# Fitting a minibinder to a basic patch on a bacterial transporter

How can a small protein hold a surface that mixes positive charge with exposed aromatic rings? This site, on a transporter from Pseudomonadota (possibly a single domain of it), sets flexible lysine and arginine side chains beside a tryptophan and a phenylalanine. A partner has to cover nonpolar surface while competing with water for the charged groups. All structures and binding effects here come from computation, and none is measured.

Target sequence: MTEKAANTSATQKASPTAKDPMHGMTLEMILIQLEQQFGWEELGRRIKIKCFTDNPSVASSLKFLRRTPWARQKVEALYIRSQRSPRKA

Starting binder, 93 residues: QSPYFNLEELYEEAAADNFAVPEGPFPDLEENEAVKALYQEDGKIYIGVAIKKEGEPITIYGREEVKSLEDFKKKKDKIIKLYEELKKKYGLQ

Modelled complex:
């Protein structure tokens, strides 16, 4: 929901503020890291979108997330939460 | 009864069946691609199958207004079936 943070995608790394919780990462980089941390099965449990459970791949999920800002926001929120807590089983 | 529904629940239900939920007019499609979509137009919510045939503008098939989450649940299977039929008919992905 936090559209005020949408401006961070244009922010360059020359801006050293800690106010950018995505640290300049693209959606693709976020998704790859989340998949490596959780795996598709756990991602699908946390975020109920079919692309994470039905023949999942980074490419297909990126297509869906880019077309579905609501779902993209959920993925970005999970990434932010994962930065504050160590990965768990 | 209430024509106003929780968009969060509607979007969750749509995403659970792989409906794209764009902000704005239409999703970006690649040539020869089909996408199920739940989208807004003129303050109303619609569902349909968006198809981009080579060299043609995007066309929406099976367009229906969705007036509530319950209305979406009643109508979504028709759109899912149409999506599968059109993909087979035109050899789309």
């Amino acid at each position: 929901m936090t559209e005020k943070a949408a401006n961070t995608s244009a922010t360059q790394k020359a801006s050293p503020t800690a106010k950018d919780p995505m640290h300049g990462m693209t959606l693709e980089m976020i998704l790859i890291q989340l998949e490596q941390q959780f795996g598709w099965e756990e991602l699908g449990r946390r975020i109920k979108i079919k692309c994470f459970t039905d023949n999942p791949s980074v490419a297909s999920s990126l297509k869906f997330l880019r077309r579905t800002p609501w779902a993209r926001q959920k993925v970005e929120a999970l990434y932010i939460r994962s930065q504050r807590s160590p990965r768990k089983a | 009864q209430s024509p106003y529904f929780n968009l969060e629940e509607l979007y969750e239900e749509a995403a659970a069946d792989n409906f794209a939920v764009p902000e704005g007019p239409f999703p970006d499609l690649e040539e020869n691609e089909a996408v199920k979509a739940l989208y807004q137009e003129d303050g109303k919510i619609y569902i349909g199958v968006a198809i981009k045939k080579e060299g043609e503008p995007i066309t929406i098939y099976g367009r229906e207004e969705v007036k509530s989450l319950e209305d979406f649940k009643k109508k979504k299977d028709k759109i899912i079936k149409l999506y599968e039929e059109l993909k087979k008919k035109y050899g789309l992905q």

In the starting model, the binder's first helix lies against target Ile49, Lys50, Phe64, Trp70 and Lys74. The following loop and strand run past target Thr68, Pro69, Arg67 and Lys63. Each variant makes a replacement in the template, meaning the best design so far, and is compared with it.

## Glu23Pro

What does Glu23Pro do to binding?

Result: It is predicted to impair binding. In the binder's loop, Glu23 rests against target Pro69, whereas the variant has no reliably placed complex. Proline may restrict the backbone in a way this loop accommodates poorly. The template keeps Glu23.

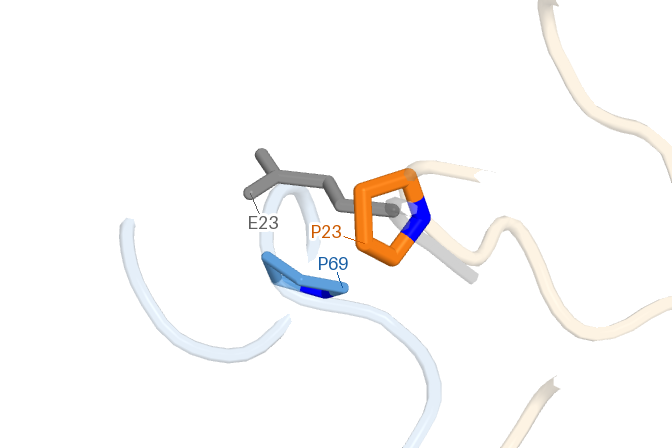
Glu23Pro beside target Pro69, with the old side chain in gray, the new one in orange and target residues in blue. Dashes in these pictures mark polar contacts in a single prediction; a bond that most other predictions lack is treated as absent in the text.

## Glu8Arg

Is Glu8Arg deleterious to binding of the target?

Result: Yes, severely so in the prediction. Glu8, in the binder's first helix, lies against target Trp70, hydrogen-bonds to it and forms a salt bridge with target Lys74. With arginine, the binding mode becomes uncertain, plausibly because attraction to the lysine turns into repulsion. Glu8 stays.

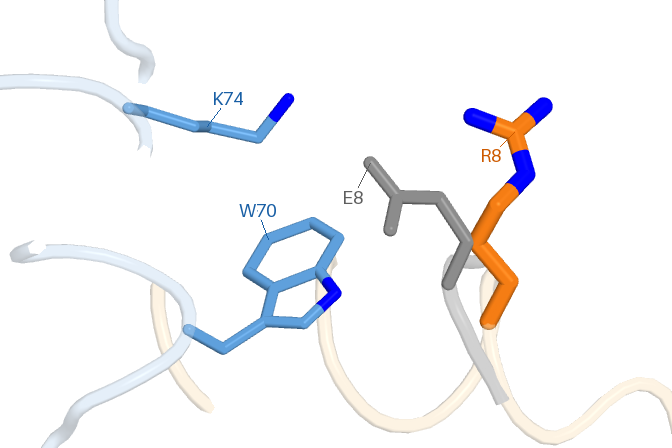
Glu8Arg with target Trp70 and Lys74.

## Asn18Ser

Would Asn18Ser tighten or loosen the grip on the target?

Result: Loosen it, according to the model. The binder's loop residue Asn18 leans on target Lys50, and the serine variant cannot be positioned with confidence. The shorter side chain may give up that contact without offering anything in return. The template is unchanged.

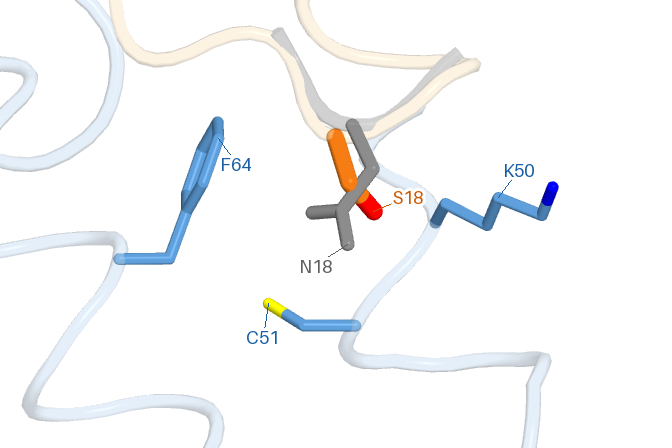
Asn18Ser with target Lys50, Cys51 and Phe64.

## Glu33Ala

How does Glu33Ala affect binding?

Result: It greatly impairs predicted binding. From the binder's first strand, Glu33 forms salt bridges with target Lys63 and Arg67. Alanine's methyl group cannot pair with these charges, which probably explains why no dependable arrangement emerges. Glu33 is retained.

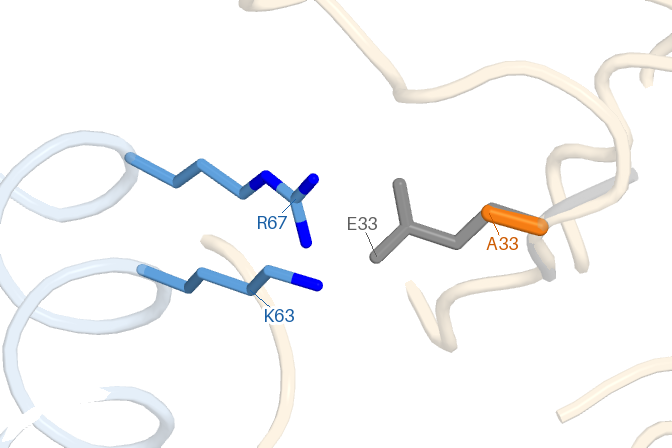
Glu33Ala, with the variant laid onto the earlier design's pose, near target Lys63 and Arg67.

## Asn18Gly

Is Asn18Gly deleterious to binding?

Result: No, it is predicted to be highly advantageous. Where asparagine presses on target Lys50, glycine only grazes that residue and target Phe64. Binder Lys36 also comes near the like charge of Lys50, so the contacts do not explain the gain. Since serine does worse than asparagine, smaller size alone is an unlikely cause; glycine may permit a backbone turn that other residues resist. This variant becomes the template.

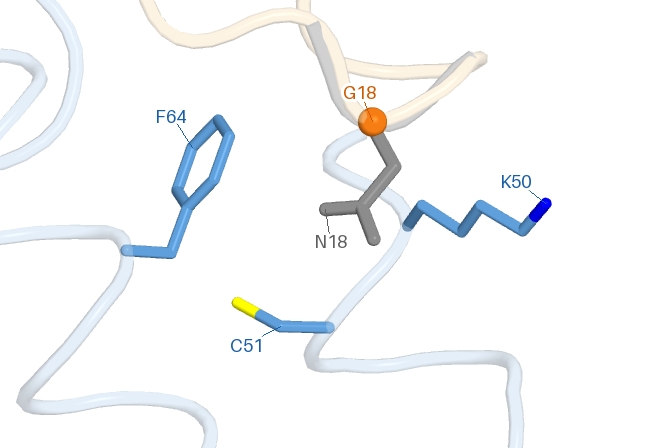
Asn18Gly with target Lys50, Cys51 and Phe64.

## Tyr11Met

Would Tyr11Met strengthen or weaken the hold on the target?

Result: Weaken it greatly, in the model. Tyr11 of the binder's first helix sits against target Trp70, and so does methionine. Contact alone is apparently insufficient: a flexible thioether may match the indole less well than a flat ring with a polar tip. Tyr11 stays.

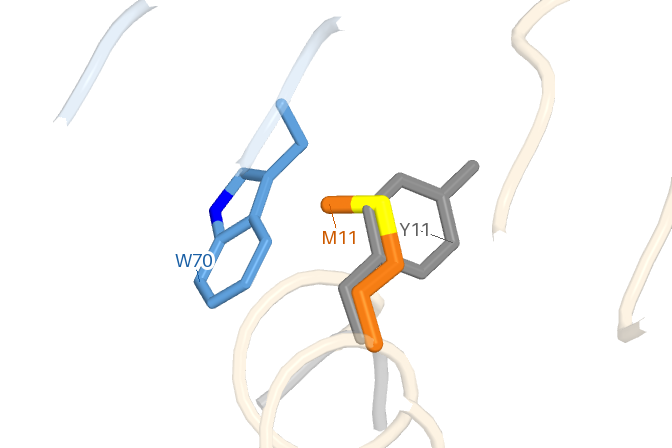
Tyr11Met beside target Trp70.

## Ala16Ser

What does Ala16Ser do to binding?

Result: It leaves predicted binding about the same. At this position in the binder's helix, alanine and serine both merely brush target Lys48, Ile49 and Lys50. The added hydroxyl seems to find no useful partner, and the template keeps alanine.

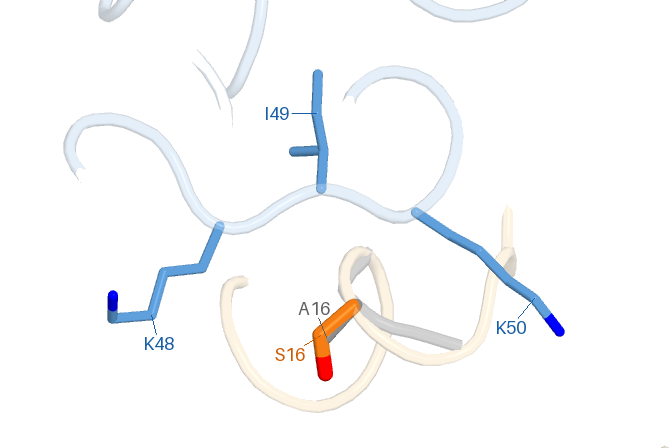
Ala16Ser with target Lys48, Ile49 and Lys50.

## Pro22Tyr

Is Pro22Tyr harmful to binding?

Result: Yes, the computed loss is large. Binder Pro22 makes only glancing contact with target Arg67 and Pro69, yet the tyrosine variant has no trustworthy placement. Proline may help shape the loop, or the bulky ring may not fit. The replacement is dropped.

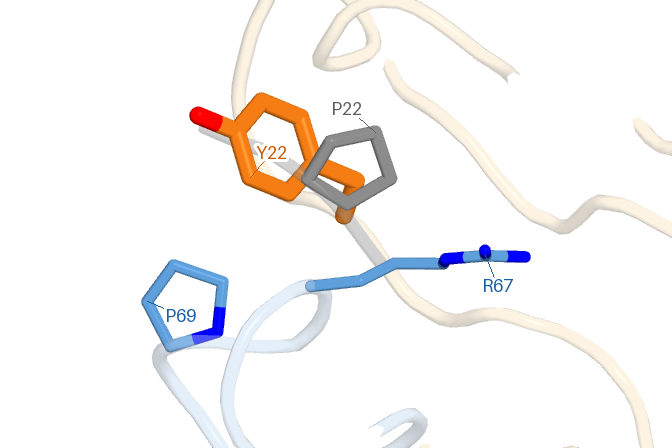
Pro22Tyr with target Arg67 and Pro69.

## Ala20Pro

Would Ala20Pro tighten or loosen the grip?

Result: Likely neither, by the prediction. In the binder's loop, Ala20 skims target Phe64, Arg67 and Thr68, while proline settles against Phe64 and Arg67. Binder Ala15 also gains contact with target Trp70, and binder Lys36 is no longer close to target Lys50. These seemingly helpful shifts bring no clear benefit, for reasons the contacts do not reveal. Ala20 remains.

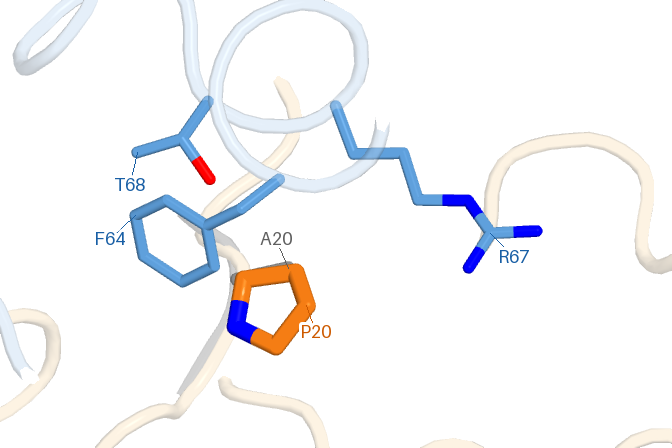
Ala20Pro with target Phe64, Arg67 and Thr68.

## Tyr11Lys

What effect does Tyr11Lys have on binding?

Result: It sharply impairs modelled binding. The template's tyrosine lies against target Trp70, but with lysine the complex is poorly defined. Losing the ring and bringing positive charge to an already basic site could both contribute. The template is unchanged.

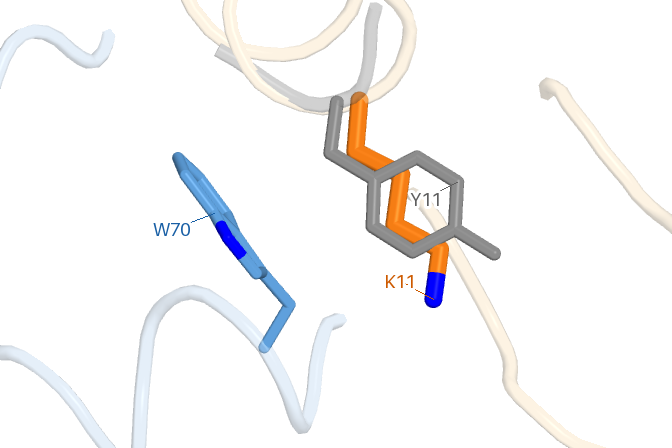
Tyr11Lys beside target Trp70.

## Glu23Leu

Is Glu23Leu deleterious to binding?

Result: Yes, it is predicted to be strongly deleterious. Leucine preserves glutamate's contact with target Pro69, and binder Ala15 gains contact with target Trp70, so the contacts leave the loss unexplained. One possibility is that this loop position needs a polar end facing water. Glu23 stays.

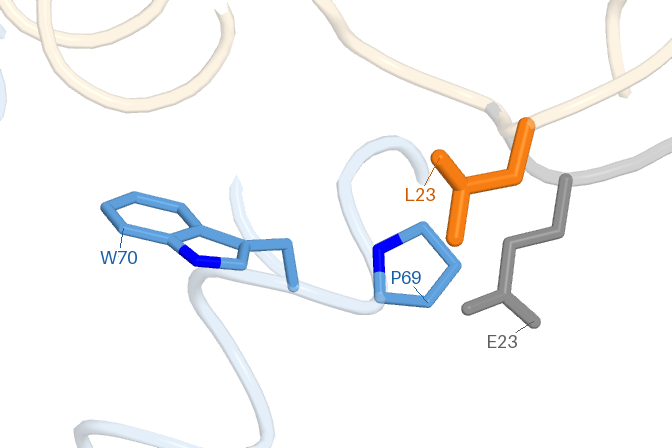
Glu23Leu with target Pro69 and Trp70.

## Gly18Tyr

Would Gly18Tyr tighten or loosen the hold on the target?

Result: It is expected to loosen it considerably. Binder Gly18 lightly touches target Lys50 and Phe64, whereas tyrosine leaves the binder's placement in doubt. A large ring may crowd this spot and remove the backbone freedom that glycine supplies. Gly18 is kept.

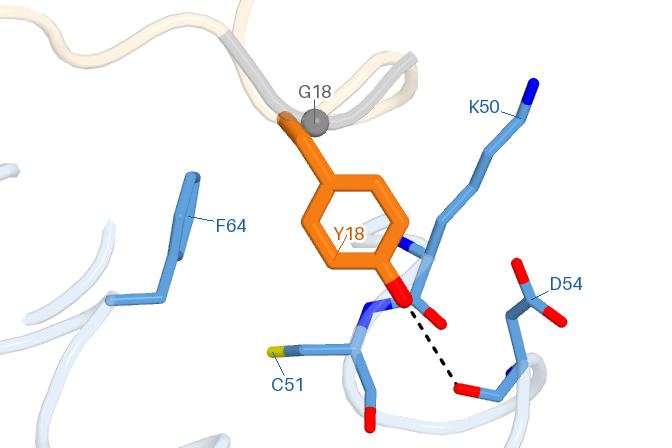
Gly18Tyr with target Lys50, Cys51, Asp54 and Phe64.

## Tyr11Asn

What does Tyr11Asn do to binding?

Result: It impairs predicted binding. Like tyrosine, asparagine contacts target Trp70, but its small amide offers less surface. Methionine, lysine and asparagine all fall short, suggesting that the aromatic ring matters, although the contacts do not show why asparagine costs the least. Tyr11 remains.

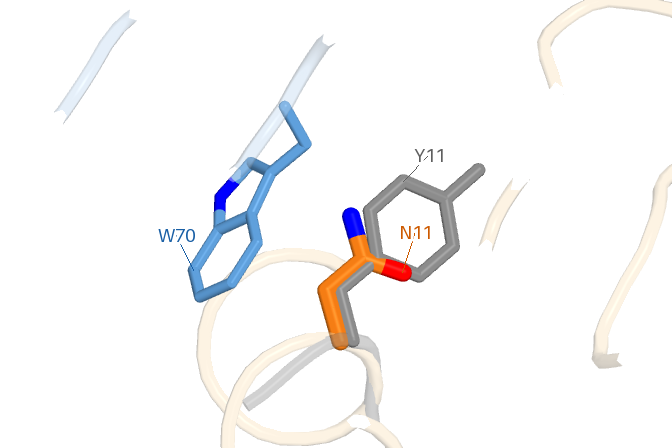
Tyr11Asn beside target Trp70.

## Gln93Asn

Is Gln93Asn detrimental to binding?

Result: No, it is about neutral in the model. Neither amide makes lasting contact with the target from the binder's C-terminus, so shortening the side chain presumably matters little. The template keeps Gln93.

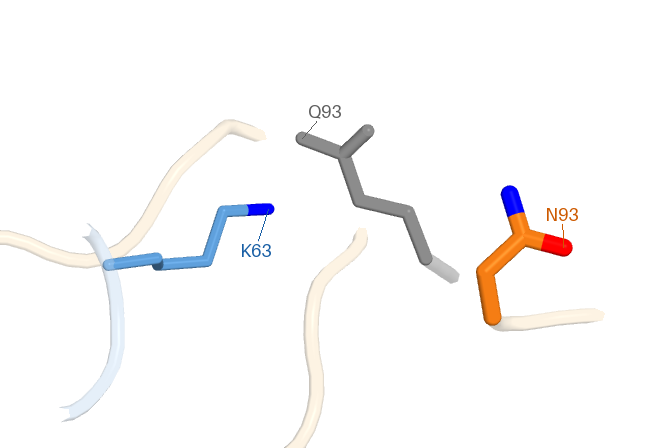
Gln93Asn, with target Lys63 also drawn.

## Glu12Asp

Would Glu12Asp tighten or loosen the grip?

Result: Loosen it markedly, the prediction says. In the binder's first helix, aspartate keeps glutamate's contact with target Trp70 and adds a salt bridge to target Lys74. However, binder Glu8 loses its own bridge to Lys74 and its hydrogen bond to Trp70. The new pairing seems to displace a better one, even though binder Lys36 no longer sits near target Lys50. Glu12 stays.

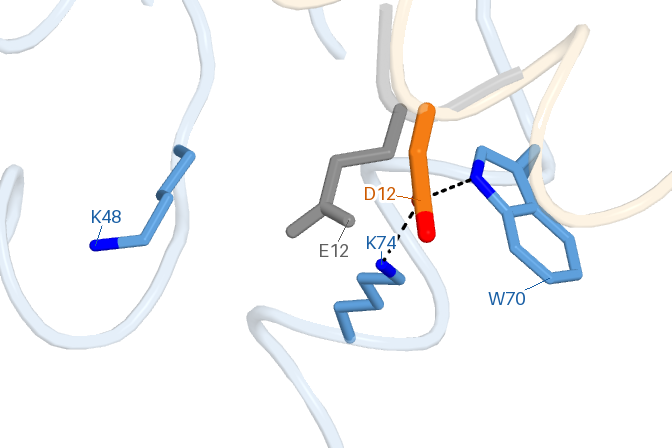
Glu12Asp with target Lys48, Trp70 and Lys74.

## Val21Ile

How does Val21Ile affect binding?

Result: It enhances predicted binding. At this position in the binder's loop, both residues nestle against target Thr68 and make a backbone hydrogen bond to it. Isoleucine keeps valine's branched shape, and its extra carbon may fill the space more snugly, though no new contact appears. This variant becomes the template.

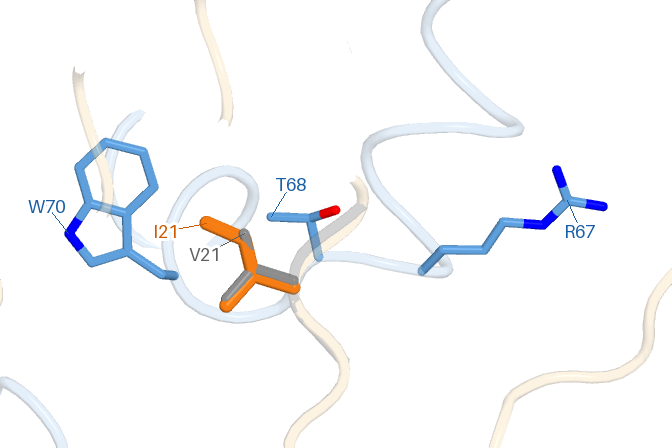
Val21Ile, with the old binder laid onto the new pose, near target Arg67, Thr68 and Trp70.

## Glu23Gln

Is Glu23Gln deleterious to binding of the target?

Result: No, its computed effect is roughly neutral. Glutamine rests on target Pro69 as glutamate does. Taken with the proline and leucine variants, this suggests that a long polar side chain matters more here than negative charge. The template retains Glu23.

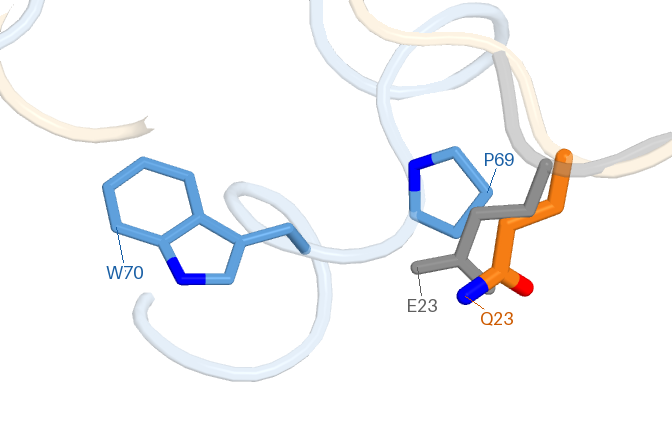
Glu23Gln with target Pro69 and Trp70.

## The design with Asn18Gly and Val21Ile

The best design overall carries Asn18Gly and Val21Ile. Its predicted binding is far better than that of the starting binder, and its interface is modelled with confidence.

Final sequence: QSPYFNLEELYEEAAADGFAIPEGPFPDLEENEAVKALYQEDGKIYIGVAIKKEGEPITIYGREEVKSLEDFKKKKDKIIKLYEELKKKYGLQ

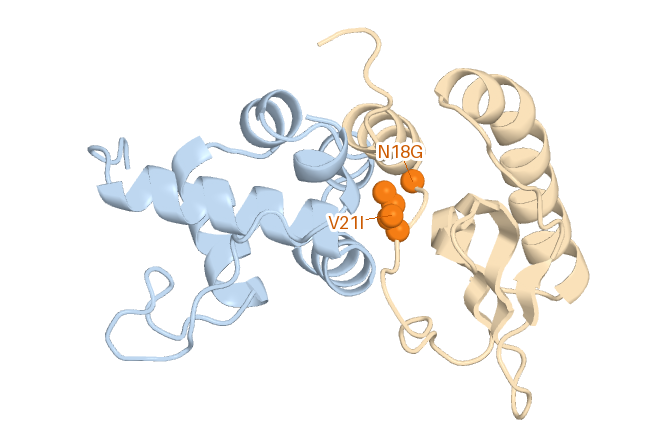
The whole final complex, with the target in pale blue, the binder in pale orange and the side chains that differ from the start as orange spheres.

What does this target want from a binder? The predictions favor a helix that gathers Glu8, Tyr11 and Glu12 around target Trp70, with an aromatic ring at position 11 and full-length glutamates that leave Glu8 paired with target Lys74. In the same helix, the small Ala15 fits against target Ile49 and Phe64 and hydrogen-bonds backbone to backbone with target Lys50. Further along, binder Pro27 lies against target Arg67, while the acidic Glu30 and Glu33 pair with target Lys63 and Arg67, respectively. The roles of positions 15, 27 and 30 rest on modelled contacts alone.

In the binder's loop, the predictions favor glycine at 18, isoleucine at 21 against target Thr68, proline at 22, and glutamate or glutamine at 23 against target Pro69. They disfavor positive charge at 8 or 11, loss of the ring at 11, a shorter acid at 12, loss of the acid at 33, serine at 18, tyrosine at 18 or 22, and proline or leucine at 23.